The target is a bacterial protein of the PF04255 family.

Target sequence: MEYISRLSSSPDVLLGKPVIKNTRITVELILERLGDGMSIEEILEATPNIKREDVLACISYSSDVVAKESLLAS

Starting binder: SSLRERARRYFDLFMKIAERVMGELAREYKRRLAEAEARGGDPAALRRIYRSLYQDVKEFLEEYGLGPAEGAEEFAKAALARLRAQ

The predicted pose of the binder on its target:
Amino acid sequence: MEYISRLSSSPDVLLGKPVIKNTRITVELILERLGDGMSIEEILEATPNIKREDVLACISYSSDVVAKESLLAS
Amino acid sequence: SSLRERARRYFDLFMKIAERVMGELAREYKRRLAEAEARGGDPAALRRIYRSLYQDVKEFLEEYGLGPAEGAEEFAKAALARLRAQ
């Protein structure tokens, strides 16, 4: 929960896609990097303006989105 | 809706992560999902499997961050044992 405070969305930024606060780095991009096999450390090296807690926030938020929409909608 | 599309995309990405770092565990989850679908896709059964998968991936990434292979293997063994005991 406290990790979710690190994310934001706005209609004016990337069509409302969730991003890490004060960046244009989307939750989706972080998951794509993890899915491509990048470690959290490698992601932080490639993206020096974010912290480990921001990556963890992306993971927590996305898991909640999937659980809520996939399970409740069907 | 955009939330439904986002959920599908995140699910696909979670499965890709699980496949790369948790091998046998991901295969077991895929098997259980396929079995639930074959039995008619009961929403309650699918929901339980999805929640378990997401919790395992989340816990793995929080503790190991796609880090050392030894940590990934031990986590996956424990999670698989718990899943099979259900």
């Amino acid at each position: 929960m406290e990790y979710i405070s690190r994310l934001s969305s706005s209609p004016d930024v990337l069509l409302g896609k969730p991003v890490i606060k004060n960046t244009r780095i989307t939750v989706e991009l972080i998951l794509e990097r993890l899915g491509d096999g990048m470690s959290i450390e490698e992601i932080l090296e490639a993206t020096p303006n974010i912290k480990r807690e921001d990556v963890l926030a992306c993971i927590s938020y996305s898991s909640d989105v999937v659980a809520k929409e996939s399970l409740l909608a069907s | 809706s955009s939330l439904r599309e986002r959920a599908r995309r995140y699910f696909d990405l979670f499965m890709k992560i699980a496949e790369r770092v948790m091998g046998e565990l991901a295969r077991e989850y895929k098997r259980r999902l396929a079995e639930a679908e074959a039995r008619g896709g009961d929403p309650a059964a699918l929901r339980r499997i999805y929640r378990s998968l997401y919790q395992d991936v989340k816990e793995f990434l929080e503790e190991y961050g796609l880090g050392p292979a030894e940590g990934a293997e031990e986590f996956a063994k424990a999670a698989l044992a718990r899943l099979r005991a259900q």

All structures and binding changes here are computational predictions, not laboratory measurements.

## Step 1: V21W

The binder's V21, in helix 1, makes no steady contact with the target. Good or bad for binding: V21W?

Prediction: Good. W21 hydrogen-bonds to the backbone of target L34 and rests against G37, M38 and S39. The large indole ring probably helps by reaching a loop that valine cannot, while also offering a hydrogen-bond donor. This variant becomes the parent, the design on which further mutations are made and judged.

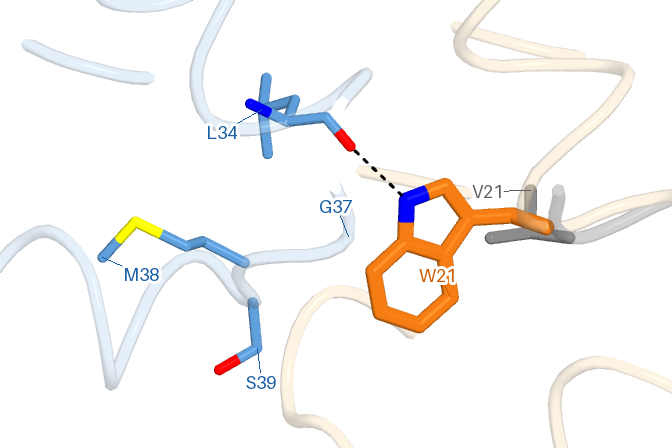
V21W beside target L34, G37, M38 and S39, with the old side chain gray, the new one orange and target residues blue. Only one of the repeated predictions is pictured each time, with dashes for its possible hydrogen bonds; the discussion ignores those that don't recur across predictions.

## Step 2: W21L

Consider W21L, which replaces the helix 1 tryptophan touching target L34, G37, M38 and S39. Does it raise, lower, or preserve binding?

Prediction: Lowers it sharply. L21 has no lasting contact with the target. Leucine is hydrophobic too, but its side chain is shorter and cannot donate a hydrogen bond, and this parent seems to depend on what the indole adds. W21 stays.

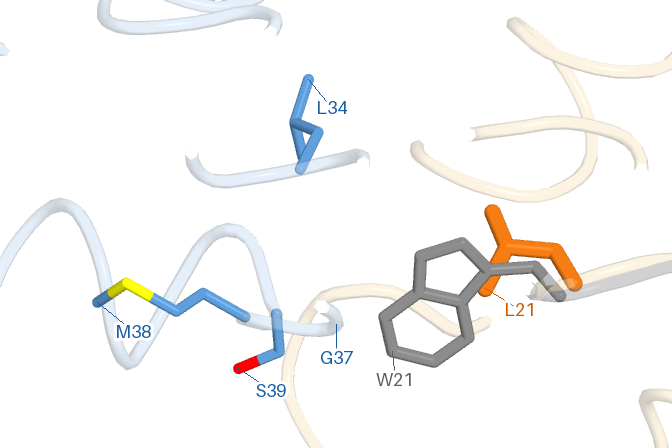
W21L with target L34, G37, M38 and S39.

## Step 3: L13H

In helix 1, the binder's L13 lies against target L31 and E32. Would L13H tighten or loosen the grip on the target?

Prediction: Loosen it greatly. No reliable bound arrangement emerges, so new contacts cannot be described. A polar ring is probably a poor substitute for leucine against target L31 and the carbon stem of E32. The parent keeps L13.

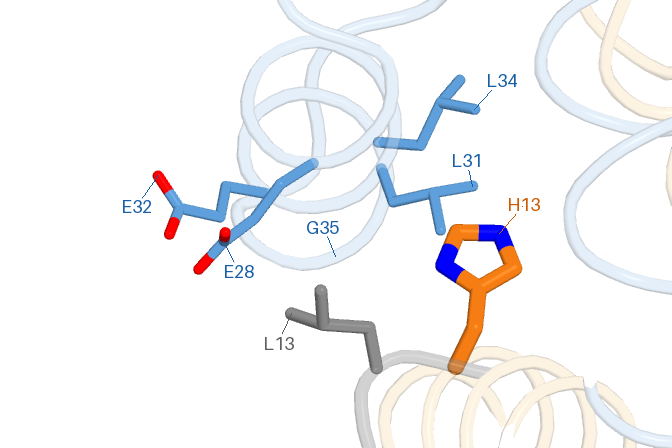
L13H laid onto the parent's pose, with target E28, L31, E32, L34 and G35.

## Step 4: P43G

P43, in the binder's helix 3, touches target S74. Good or bad for binding: P43G?

Prediction: Neither good nor bad. G43 only grazes target S70, while binder F14 picks up target I59 and binder Y50 picks up target V66. The proline's contact may be worth little, or the new ones may offset its loss. The mutation is not kept.

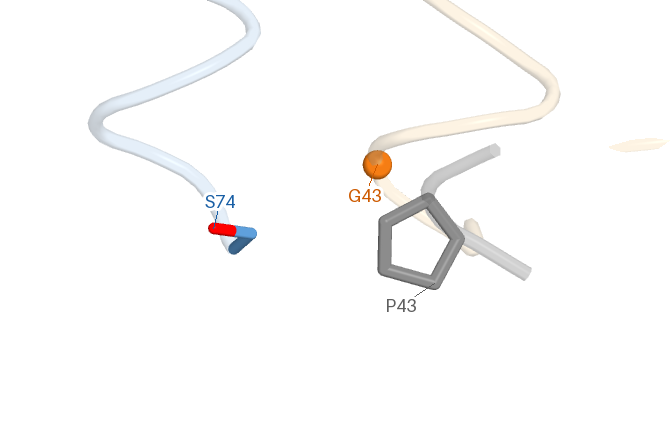
P43G with target S74.

## Step 5: R4K

Consider R4K, early in helix 1, where the arginine just brushes target E69. Does it raise, lower, or preserve binding?

Prediction: Preserves it. K4 settles more fully against target E69. Both side chains are long and positive, which probably makes them interchangeable beside this glutamate. The parent retains R4.

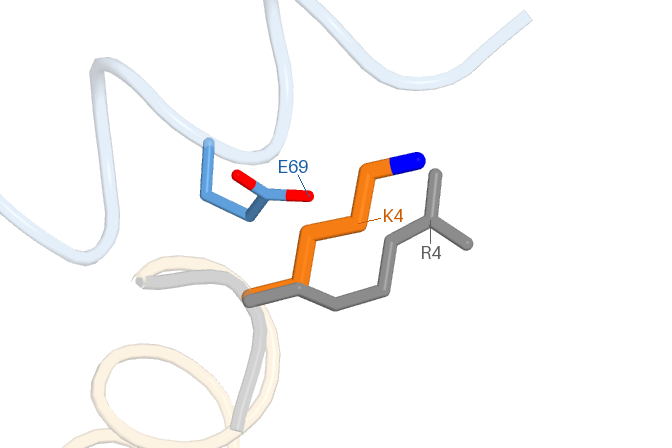
R4K next to target E69.

## Step 6: W21K

The parent's W21 hydrogen-bonds to target L34 and covers the loop from G37 to S39. Would W21K tighten or loosen the grip?

Prediction: Loosen it greatly. K21 finds no steady partner, and the binder shifts. Its L61 leaves target L34 and I59, and its G65 loses a backbone hydrogen bond to target I40. A flexible, charged chain apparently cannot hold this end of the interface as the flat ring does. W21 is retained.

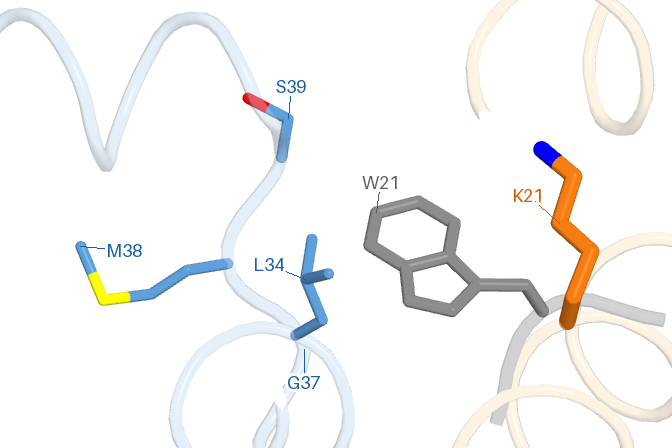
W21K with target L34, G37, M38 and S39.

## Step 7: G65D

G65 sits in a binder loop, its backbone hydrogen-bonded to that of target I40. Good or bad for binding: G65D?

Prediction: Neither good nor bad. D65 gives up the hydrogen bond and forms no steady contact in its place, which suggests that this bond alone is dispensable. The parent is unchanged.

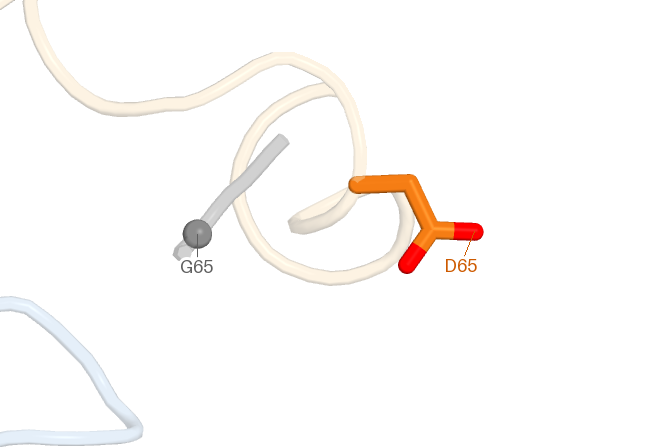
G65D, with the parent laid onto the new pose and no target residue near enough to draw.

## Step 8: R47V

Consider R47V, which shortens a helix 3 side chain that leans on target L71. Does it raise, lower, or preserve binding?

Prediction: Preserves it. V47 has no consistent contact with the target. The arginine's touch on this loop near the target's C-terminus probably contributes little, but removing it brings no gain, so R47 stays.

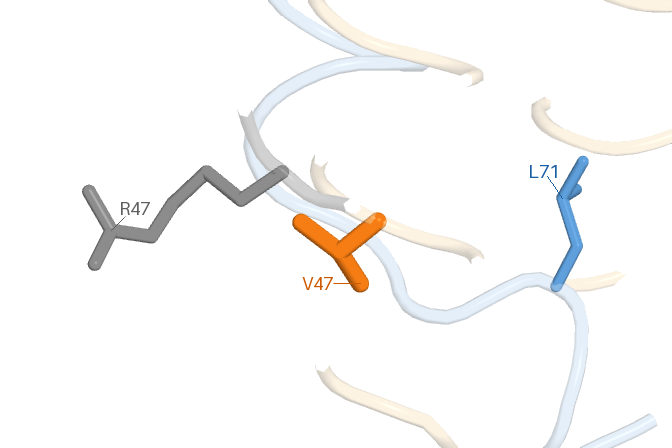
R47V near target L71.

## Step 9: I17K

The binder's I17, in helix 1, sits against target L34. Would I17K tighten or loosen the grip?

Prediction: Loosen it severely. The variant cannot be placed on the target with confidence. A likely reason is that lysine brings a charge into a hydrophobic contact, where shedding its surrounding water is costly. The parent keeps I17.

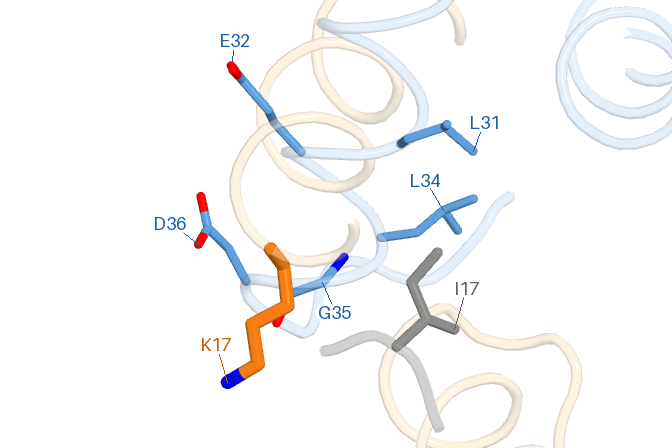
I17K laid onto the parent's pose, with target L31, E32, L34, G35 and D36.

## Step 10: Y10T

Y10, in the binder's helix 1, nestles among target V27, E28, L31, Y61, S62 and V65. Good or bad for binding: Y10T?

Prediction: Very bad. T10 touches only target V66. Binder R6 also loses target P18 and its hydrogen bond to Y61, and binder A7 loses target V65. The aromatic ring seems to bridge two target helices and keep its neighbours seated, a job for which threonine is too small. Y10 stays.

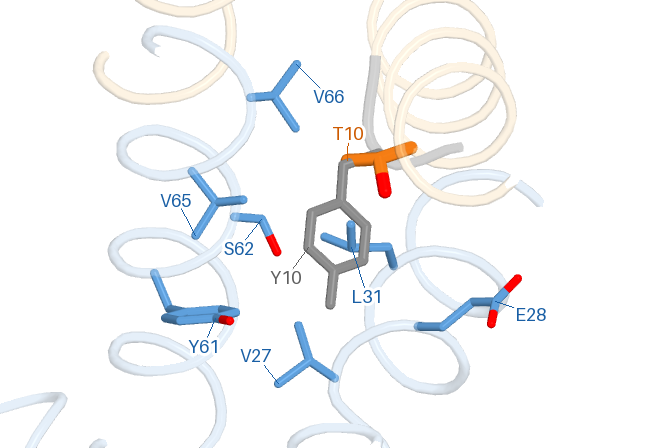
Y10T among target V27, E28, L31, Y61, S62, V65 and V66.

## Step 11: L13R

Consider L13R, at the helix 1 leucine that meets target L31 and E32. Does it raise, lower, or preserve binding?

Prediction: Lowers it sharply. No convincing complex is modelled. Arginine could in principle pair with target E32, but this result and that of L13H suggest that a snug nonpolar fit matters more here. L13 is retained.

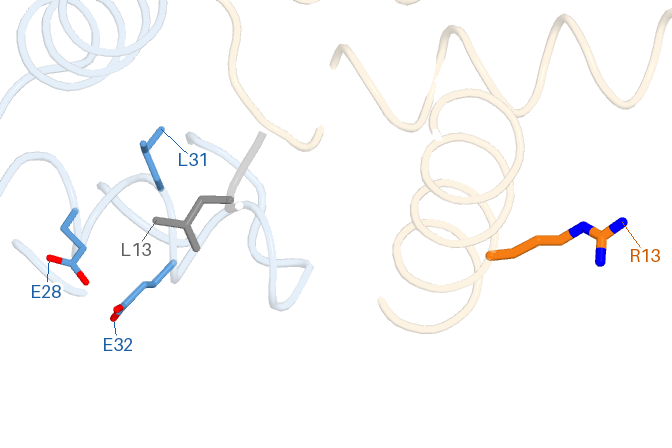
L13R laid onto the parent's pose, with target E28, L31 and E32.

## Step 12: A7L

The binder's A7, in helix 1, contacts target V65 and E69. Would A7L tighten or loosen the grip?

Prediction: Loosen it greatly. The binder's position on the target becomes uncertain. Alanine probably lets the helices approach closely, leaving no room for leucine, however well its hydrophobic character might suit target V65. The parent keeps A7.

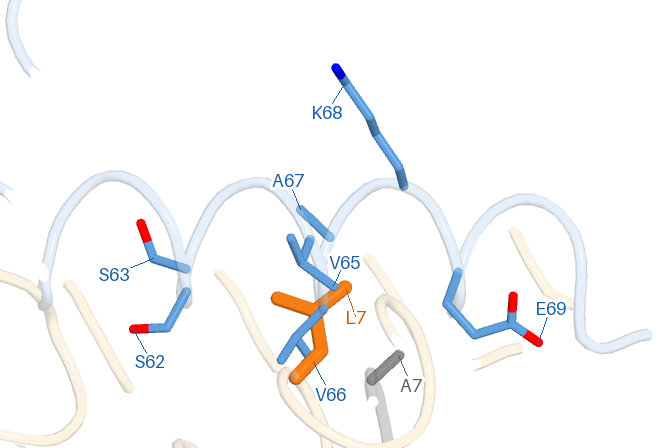
A7L laid onto the parent's pose, with target S62, S63 and V65 through E69.

## Step 13: Y54V

Y54, in the binder's helix 3, rests on target V66 and A67. Good or bad for binding: Y54V?

Prediction: Very good. V54 fits against target S63 and V66. Elsewhere, binder R4 meets target L71, while binder R8 hydrogen-bonds to the backbone of target L72 and binder F11 presses against the same residue. The compact valine may keep a hydrophobic contact while making room for the target's tail to settle against helix 1. V21W/Y54V becomes the parent.

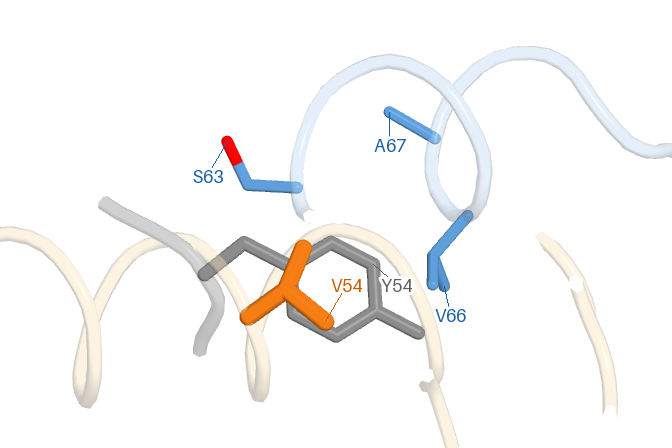
Y54V with target S63, V66 and A67.

## Step 14: L66D

Consider L66D, in a binder loop where the leucine touches target I40 and R52. Does it raise, lower, or preserve binding?

Prediction: Raises it. D66 forms a salt bridge with target R52 and no longer touches I40. Binder K58 gains contact with target S63, while binder W21 loses target G37. Pairing with the arginine's charge appears to be worth more than leucine's packing. V21W/Y54V/L66D becomes the parent.

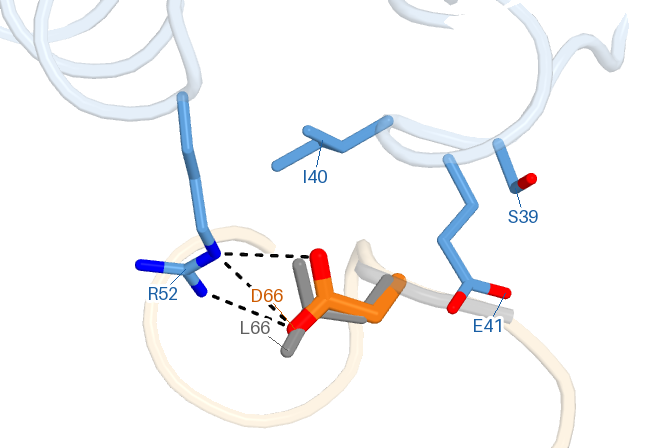
L66D with target S39, I40, E41 and R52.

## Step 15: W21L

In the current parent, W21 hydrogen-bonds to the backbone of target L34 and touches S39. Would W21L tighten or loosen the grip?

Prediction: Neither, likely. L21 again lacks a steady contact. Binder R20 gains target G35 and D36, while binder I17 and K58 lose target L31 and S63, respectively. The same mutation is very costly in step 2, so Y54V and L66D together may secure the interface enough to make the tryptophan less necessary. W21 stays.

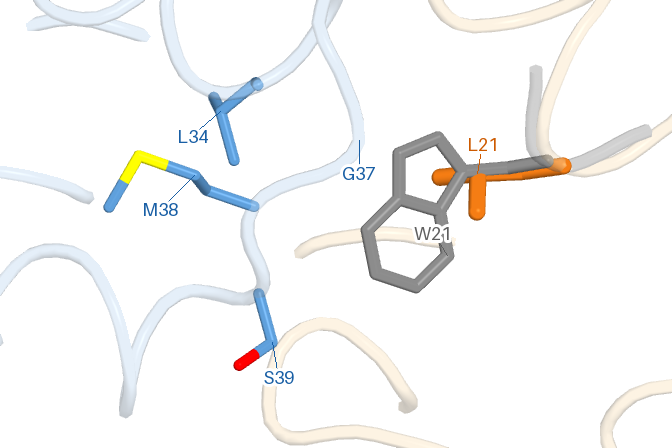
W21L beside target L34, G37, M38 and S39.

## Step 16: L61F

L61, in the binder's helix 3, lies against target L34 and I59. Good or bad for binding: L61F?

Prediction: Neither good nor bad. F61 keeps both partners, adds target I40 and hydrogen-bonds through its backbone to target R52. Binder F14, R20 and W21 gain target I59, D36 and G37, respectively, while binder K58 loses target S63. This hydrophobic patch seems to accept either side chain, though it is unclear why the added contacts bring no benefit. L61 is retained.

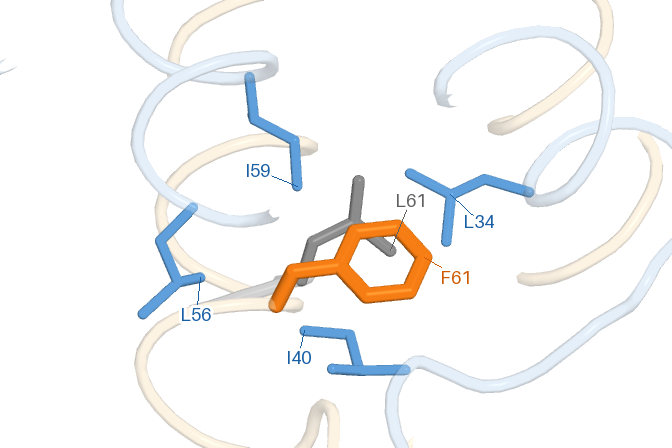
L61F with target L34, I40, L56 and I59.

## Step 17: Y50N

Consider Y50N, at a helix 3 tyrosine that leans on target L72. Does it raise, lower, or preserve binding?

Prediction: Preserves it. N50 only skims target V66 and S70, and binder K58 slips off target S63. The ring may be expendable because binder R8 and F11 also hold target L72. The parent keeps Y50.

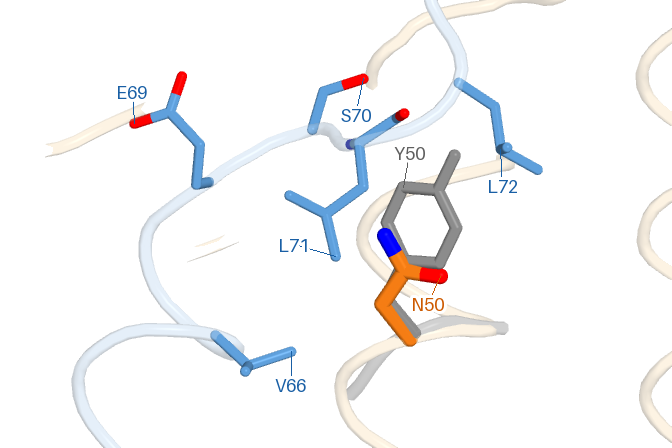
Y50N with target V66, E69, S70, L71 and L72.

## Step 18: K58R

The binder's K58, in helix 3, runs along target I59, S60 and S63. Would K58R tighten or loosen the grip?

Prediction: Neither, likely. R58 touches only target I59. Arginine offers a similar carbon stem and the same charge, and the serine contacts appear to matter little. The mutation is not carried forward.

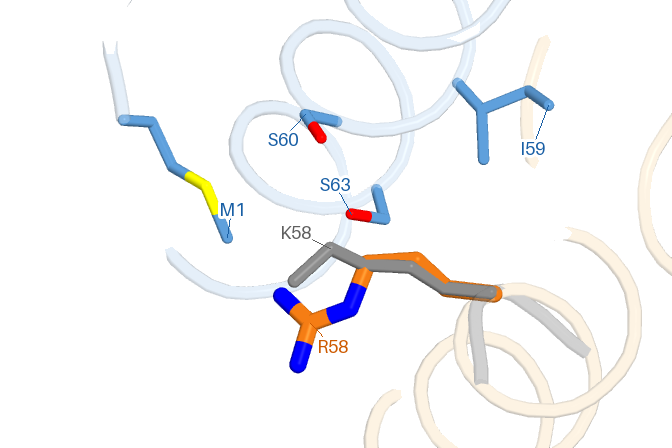
K58R with target M1, I59, S60 and S63.

## What this target wants from a binder

The best design overall is V21W/Y54V/L66D, with a confidently modelled interface and far better predicted binding than the starting binder.

Final sequence: SSLRERARRYFDLFMKIAERWMGELAREYKRRLAEAEARGGDPAALRRIYRSLVQDVKEFLEEYGDGPAEGAEEFAKAALARLRAQ

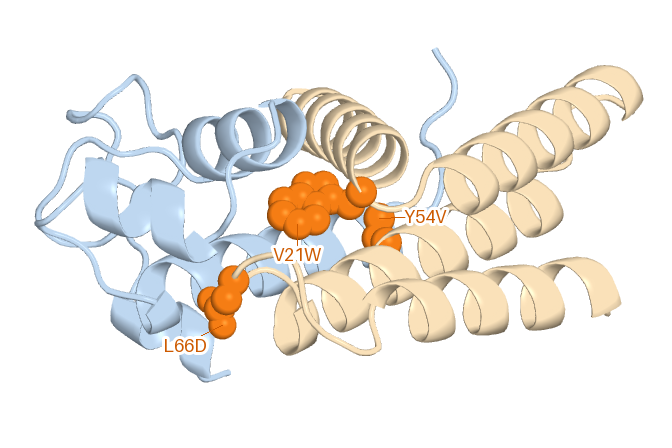
The whole final complex, with the target pale blue, the binder pale orange and the side chains changed by V21W/Y54V/L66D as orange spheres.

The predictions favor an interface carried by the binder's helix 1: a small residue at position 7, a large aromatic at 10, and nonpolar side chains at 13 and 17 facing target L31 and L34. Tryptophan at 21 extends this surface, though it matters less once V54 and D66 are present. Alongside, binder R9 forms modelled salt bridges with target E28 and E32, and binder K16 with target D36, but no mutation tests them.

Beyond helix 1, the predictions favor a compact valine at binder position 54 against target S63 and V66, and an aspartate at 66 opposite target R52. Leucine and phenylalanine serve about equally at 61, and positions 4, 43, 47, 50, 58 and 65 each tolerate the one substitution tried. The changes to avoid, by these predictions, are added bulk at 7, a small side chain at 10, polar or charged residues at 13 and 17, and removal of W21 without added support elsewhere.